# A nanobody against an Actinomadura DUF3168 protein

The target was a DUF3168 domain-containing protein from Actinomadura, possibly a single domain of it. Its site combined helix, strand and loop surfaces bearing both aromatic and acidic side chains.

Target sequence: MADLPKLPDTEALALDLLNYYLPGEANFRTTAPNDWSKALPLVWVARTSGRTVDYRVDHAILSVSVVASTRKAASDLARRVQSAFYQARRDNYFSEEGVVSNFETIKGPQLDRDGLTGKHPDSFNFDATYDLWARARD

Starting nanobody: EVQLQESGGGLVQAGGSLRLSCAASGSTLSSYSMGWYRQAPGKQREVVAVIWRSGLLKYVDSVKGRFTISRDNAKNTVYLQMNSLKPEDTAVYYCNVWPRDGDYIPEWGKGTLVTVSS

Predicted starting complex, target first:
Amino acid sequence: MADLPKLPDTEALALDLLNYYLPGEANFRTTAPNDWSKALPLVWVARTSGRTVDYRVDHAILSVSVVASTRKAASDLARRVQSAFYQARRDNYFSEEGVVSNFETIKGPQLDRDGLTGKHPDSFNFDATYDLWARARD
Amino acid sequence: EVQLQESGGGLVQAGGSLRLSCAASGSTLSSYSMGWYRQAPGKQREVVAVIWRSGLLKYVDSVKGRFTISRDNAKNTVYLQMNSLKPEDTAVYYCNVWPRDGDYIPEWGKGTLVTVSS
Repeated sequence: MADLPKLPDTEALALDLLNYYLPGEANFRTTAPNDWSKALPLVWVARTSGRTVDYRVDHAILSVSVVASTRKAASDLARRVQSAFYQARRDNYFSEEGVVSNFETIKGPQLDRDGLTGKHPDSFNFDATYDLWARARD
Repeated sequence: EVQLQESGGGLVQAGGSLRLSCAASGSTLSSYSMGWYRQAPGKQREVVAVIWRSGLLKYVDSVKGRFTISRDNAKNTVYLQMNSLKPEDTAVYYCNVWPRDGDYIPEWGKGTLVTVSS
């Protein structure tokens, strides 16, 4: 039987690069926190769309929510998160989960007035949509 | 909750060597990726070296061939062996850790000062 190819895990790669460039600056997650009030500042990453090309490259559409206890903290962290992704592209960042081959902003950080803040009134959420291209390591 | 303590810094002449240690308590380090970072006066904290959970290593270009990161799971400790030190390596060195998907933000320790004289 042929071995199945190892495909990149773009969500995990995103968490790896965010911890690499922004260590200790937030709780970086792909799952909902157990205790929301103690998880801030939070950066929540989810692959919401995308496609895999030739079993080698994942063109992942990532939804990234940045949540903090003040609007300024959330806005500042959101821009630092976006900057970290651009730096990862410049550096050809890699981890055990894959290699960043490209990155683009689809929708930059915007304050979400109705979503997560409606459920957690003492917090501020900036949502962004990014296109992150990951390939498997050789 | 993981707590980290850096040690091993000091004053050394250019060309010398130091070995930094990062001892952990409160959890087993084998479950974490770990990194060494440094911050020189007036500059931003920058990555120096990373060891992922799998053992994969990464170094910033300025230290490749001179620095070696390693892990001793039995002692719950991560090391940074620094050889051929240069004055531009002068900084406070910090370690940090992260699980892949965690419920907390690890706190930075106080760091350990490395001073390289010319």

Residues were numbered sequentially along each chain, not by an antibody scheme. Initially, the binder's CDR2 lay against target Y20 and the Y93–E96 loop, its CDR3 reached target N19, R29 and T30, and its framework touched target Y20 and P23. All structures and outcomes were computed, and none was checked by experiment. Every mutation was in the binder, and each mutant was compared with the working design, the best so far.

1. K58→D was predicted to be severely damaging. The lysine had rested against target Y20 and F94, whereas the mutant could not be placed reliably. A short carboxylate probably made a poor neighbor for these rings and the nearby acidic loop.

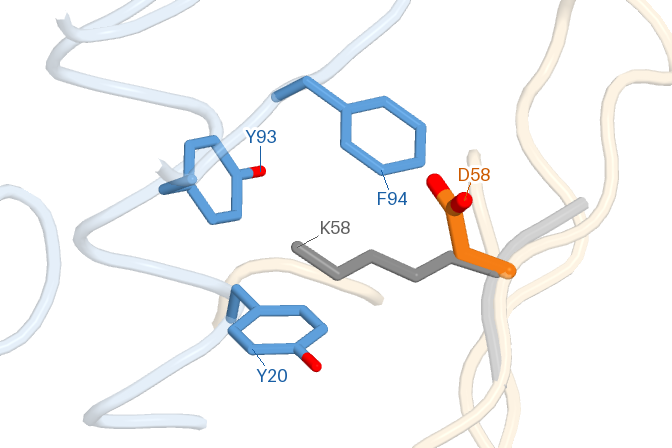
K58→D overlaid on the earlier pose near target Y20, Y93 and F94, with the old side chain gray, the new orange and target residues blue. Throughout, dashed lines are the polar contacts of just the one model drawn; some don't hold up in repeat predictions, and the text doesn't count them.

2. Combining W52→F, L56→F and Y104→T raised predicted affinity, and this became the working design. W52 had spanned target Y93–E96; the smaller F52 met D16 and S95. Binder K58 gained contact with target Y93 and a hydrogen bond to the F94 backbone. Positions 56 and 104 kept their partners, and no single mutation could be credited.

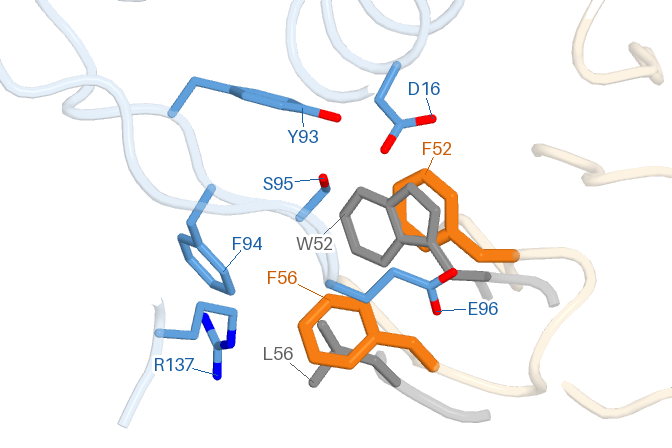
L56→F and W52→F beside target D16, Y93–E96 and R137.

3. The W98→T, D101→Q mutant underperformed in silico. T98 still touched target N19, and Q101 retained hydrogen bonding to target T30 but not T31. Losing the large ring may have loosened packing, although either mutation could have been responsible.

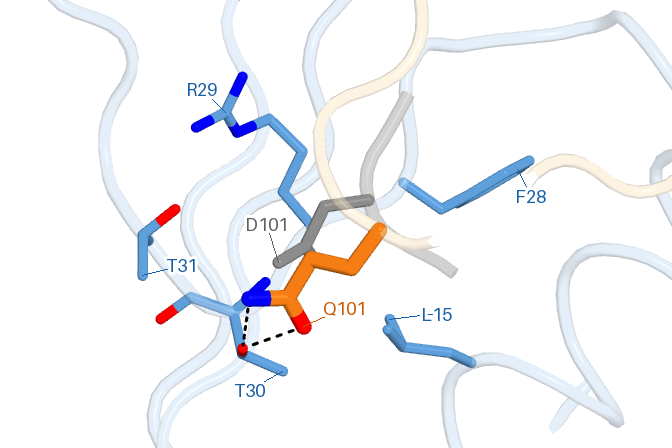
D101→Q beside target L15 and F28–T31.

4. W98→F, R100→P and D101→E were predicted to be tolerated, with no net gain, and were not kept. F98 added target Y20 to its N19 contact, and E101 hydrogen-bonded to target T30 and T31. Proline gave up the arginine's salt bridge to target D9, which was either dispensable or offset by the other changes.

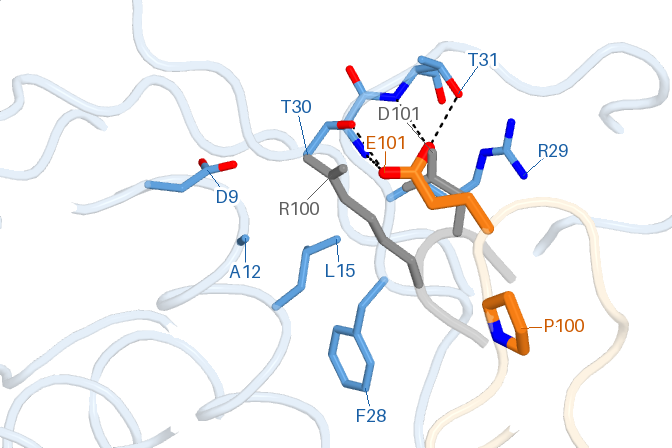
D101→E and R100→P with target D9, A12, L15 and F28–T31.

5. With K58→W and R100→I, predicted affinity fell sharply. No dependable pose emerged. Both positive charges were gone, including the lysine that had bonded to the target F94 backbone. Since position 100 had accepted proline in mutant 4, crowding by W58 was the likelier, though unproven, cause.

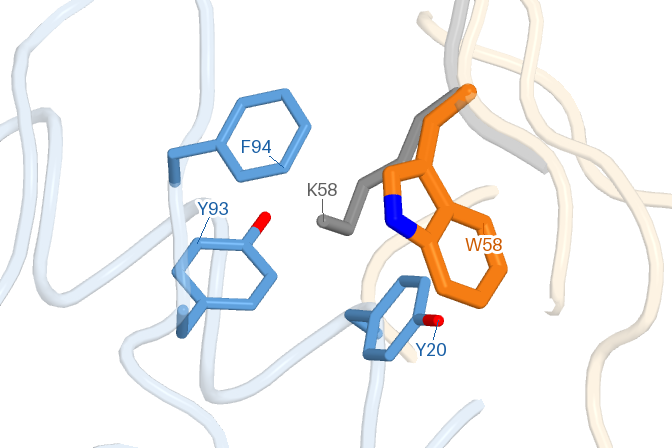
K58→W overlaid on the earlier pose near target Y20, Y93 and F94.

6. F56→L, K58→N and T104→Y left predicted affinity essentially unchanged, so the working design stood. L56 covered the same target residues as phenylalanine, and Y104 made no lasting contact. N58 hydrogen-bonded to target Y20 and the F94 backbone, suggesting that a neutral donor could stand in for lysine.

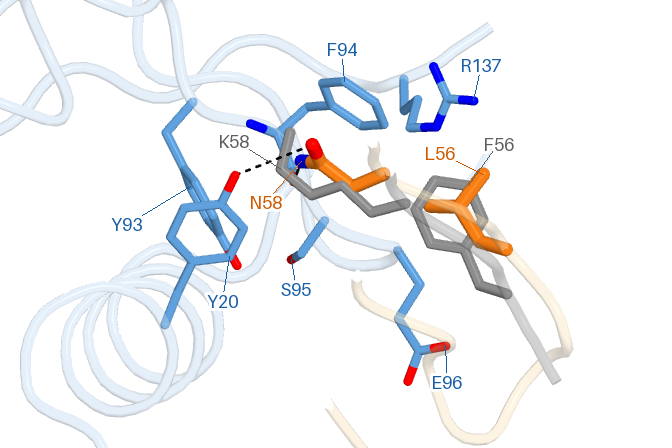
F56→L and K58→N with target Y20, Y93–E96 and R137.

7. F52→H was predicted to be tolerated, without benefit, and was set aside. Histidine hydrogen-bonded to target D16, which phenylalanine had merely touched, and binder R53 formed salt bridges to target D16 and E97. Hydrogen bonds from binder S54 to target E96 and binder K58 to target F94 were lost, apparently balancing the gains.

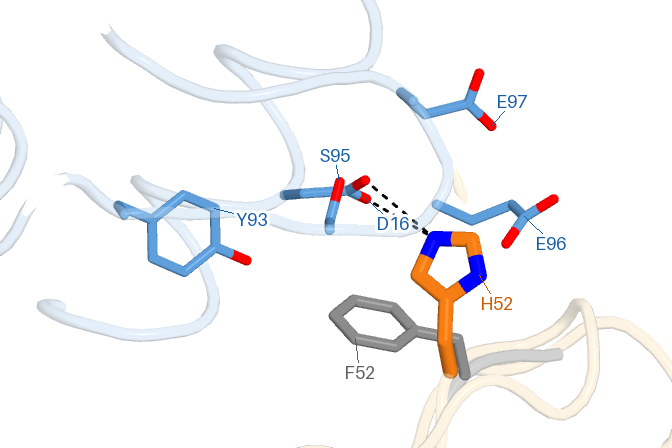
F52→H among target D16, Y93 and S95–E97.

8. D101→L lowered predicted affinity. Aspartate had hydrogen-bonded to target T30 and T31; leucine leaned on target A12 and held T30 only through its backbone. Binder G102 also lost its bond to target R29. Nonpolar contact seemed an inadequate replacement for a side chain that could accept hydrogen bonds.

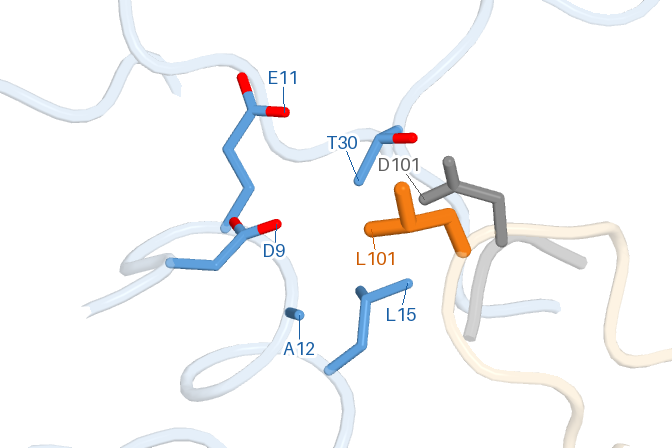
D101→L near target D9, E11, A12, L15 and T30, with the old binder overlaid on the new pose.

9. The T104→I mutant outperformed the working design in silico and replaced it. Threonine had only grazed target N27, whereas the backbones of I104 and binder P99 now hydrogen-bonded to target R29. Binder V47 and V60 gained contacts with target P23 and Y20, respectively, while binder D101 lost a bond to T30. The isoleucine side chain had no evident partner, so it may have acted by reshaping CDR3.

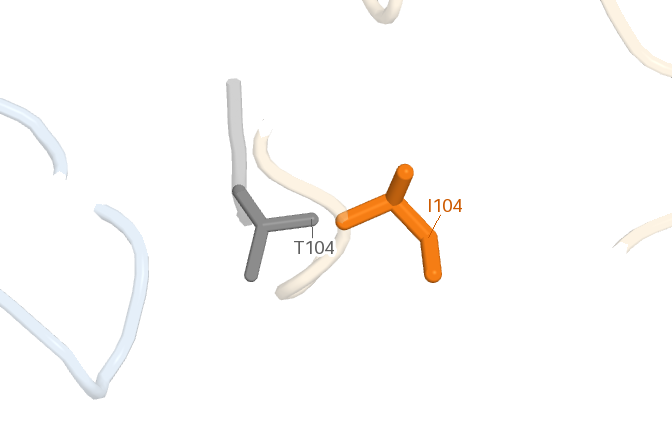
T104→I, with the old binder overlaid on the new pose and no target residue near enough to draw.

10. S54→R, K58→H and R100→I were together predicted to be damaging. R54 paired with target E96 and E97 but approached the like-charged target K6. H58 bonded to target Y20 instead of the F94 backbone. Most conspicuously, I100 lost the salt bridges that arginine now made to target D16 and E97, a plausible but unisolated cost.

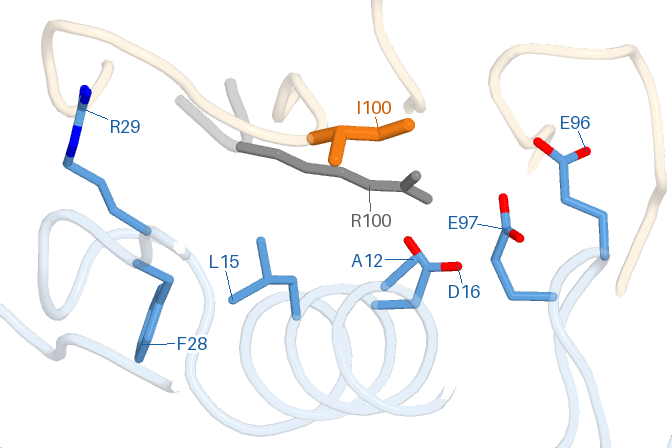
R100→I with target A12, L15, D16, F28, R29, E96 and E97.

11. Predicted affinity fell with S33→M and W98→M. Serine had scarcely reached target E96, and M33 settled on target D16, while M98 kept the tryptophan's N19 and Y20 contacts but lost D16. The binder shifted, and its S54 lost a backbone bond to target E96. A flexible chain perhaps braced this helix less well than a ring.

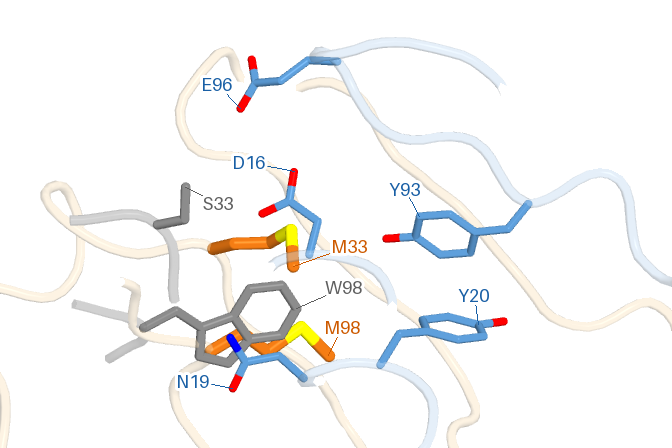
W98→M and S33→M with target D16, N19, Y20, Y93 and E96.

12. The R53→K, I104→E, I105→L mutant underperformed badly in silico. Position 53 remained marginal, but E104 lost the backbone bond to target R29, and L105 left target P33, K38 and A39. The pose moved, breaking framework contacts with target Y20 and P23. These residues may have helped indirectly to seat the whole nanobody.

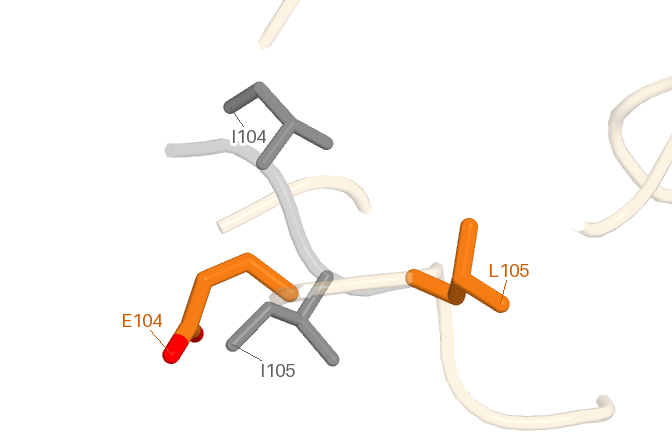
I105→L and I104→E, with the old binder overlaid on the new pose and no target residue near enough to draw.

13. R53→H, S54→D and F56→Y caused a steep fall in predicted affinity. The model found no convincing placement. S54 had hydrogen-bonded to target E96, so aspartate there probably brought like charges together. Tyrosine also added a hydroxyl where F56 had fitted against target F94–E96 and R137.

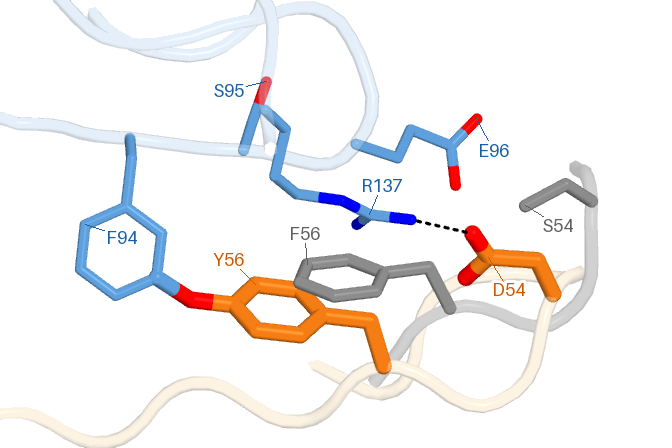
F56→Y and S54→D beside target F94–E96 and R137.

14. F52→I, F56→Y and I105→M were predicted to be highly damaging. The resulting pose was too uncertain to interpret. Position 52 lost the ring that had lain on target D16, S95 and E96, and I105 had supported target P33, K38 and A39. Tyrosine at 56, shared with mutant 13, was suspect but never tested alone.

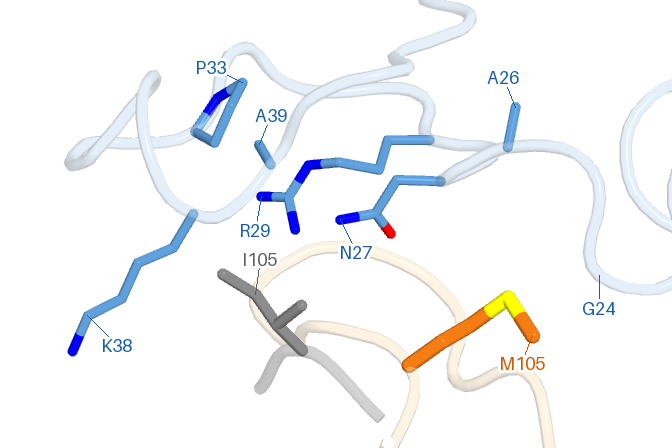
I105→M with target G24, A26, N27, R29, P33, K38 and A39.

15. F56→L with W98→F was predicted to be advantageous, and both were carried forward. Each smaller side chain kept its target partners: F94–E96 and R137 for L56, and D16, N19 and Y20 for F98. Binder K58, P99 and D101 gained contacts with target F94, N19 and L15, respectively, though some others were lost. Less bulk may have allowed closer seating, but each mutation had earlier appeared in a neutral combination, so context seemed to matter.

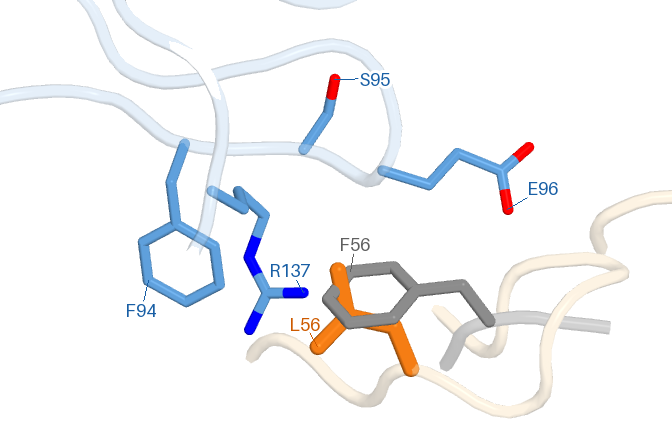
F56→L against target F94–E96 and R137.

16. Predicted affinity dropped markedly with R53→P, S54→N and D101→G. P53 and N54 both touched target E96, but the serine's side-chain hydrogen bond disappeared. Glycine surrendered the aspartate's bonds to target T30 and hardly reached L15 or R29. Weakening both loops at once could explain the size of the loss.

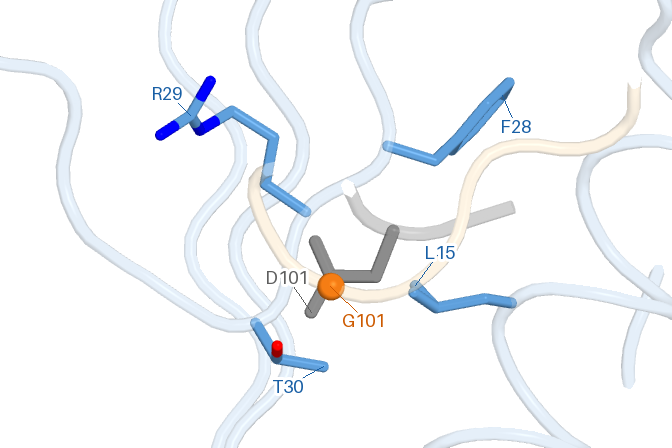
D101→G beside target L15 and F28–T30.

17. The F98→S mutant underperformed in silico. Phenylalanine had covered target D16, N19 and Y20, whereas serine made no persistent contact. Binder K58 also lost its bond to the target F94 backbone, and binder R100 its salt bridge to target E97. The ring thus appeared to support contacts beyond its own.

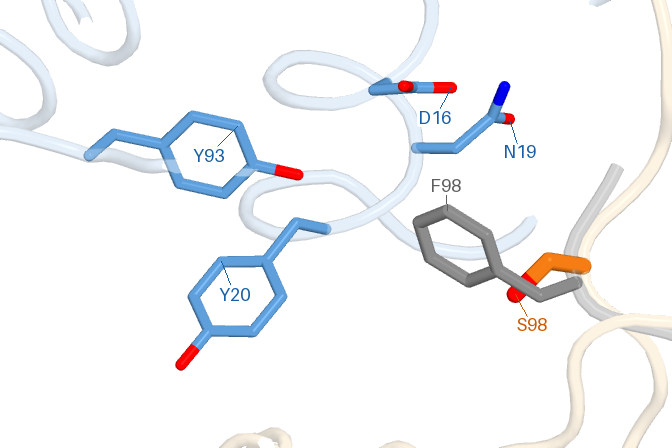
F98→S with target D16, N19, Y20 and Y93.

Mutant 15 was the best design overall. It differed from the start by W52→F, W98→F and Y104→I, far outperformed it in silico, and had a confidently modelled interface.

Final nanobody: EVQLQESGGGLVQAGGSLRLSCAASGSTLSSYSMGWYRQAPGKQREVVAVIFRSGLLKYVDSVKGRFTISRDNAKNTVYLQMNSLKPEDTAVYYCNVFPRDGDIIPEWGKGTLVTVSS

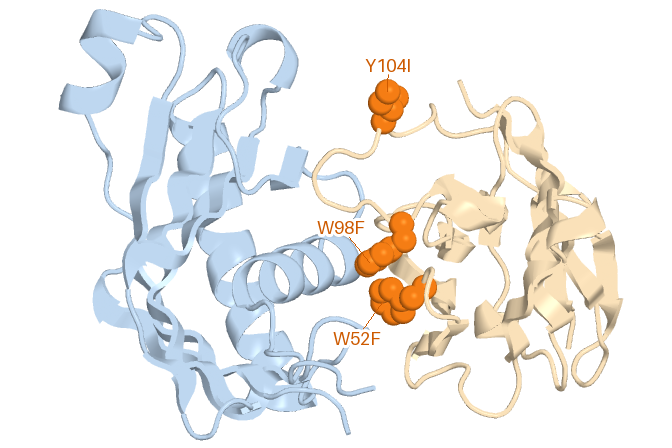
The final complex, with the target pale blue, the binder pale orange and side chains differing from the start as orange spheres.

The predictions favored an aromatic ring at binder position 98, over target D16, N19 and Y20, with phenylalanine sufficient. Against the target's Y93–E96 loop they favored a compact ring at 52, a small hydrogen-bonding serine at 54, leucine or phenylalanine at 56, and lysine at 58, where asparagine was also tolerated in combination. In CDR3 they favored a carboxylate at 101 facing target T30 and isoleucine at 104. Binder R100 paired with target D16, E96 and E97 in the final model, although it had been replaceable earlier. Framework Y37 and V47 covered target P23, with V47 also on Y20.

The clearest changes to avoid, each isolated in silico, were aspartate at 58, serine at 98 and leucine at 101. Aspartate at 54, tyrosine at 56, tryptophan at 58 and joint changes to 104 and 105 were disfavored only in combinations, which left their individual costs uncertain.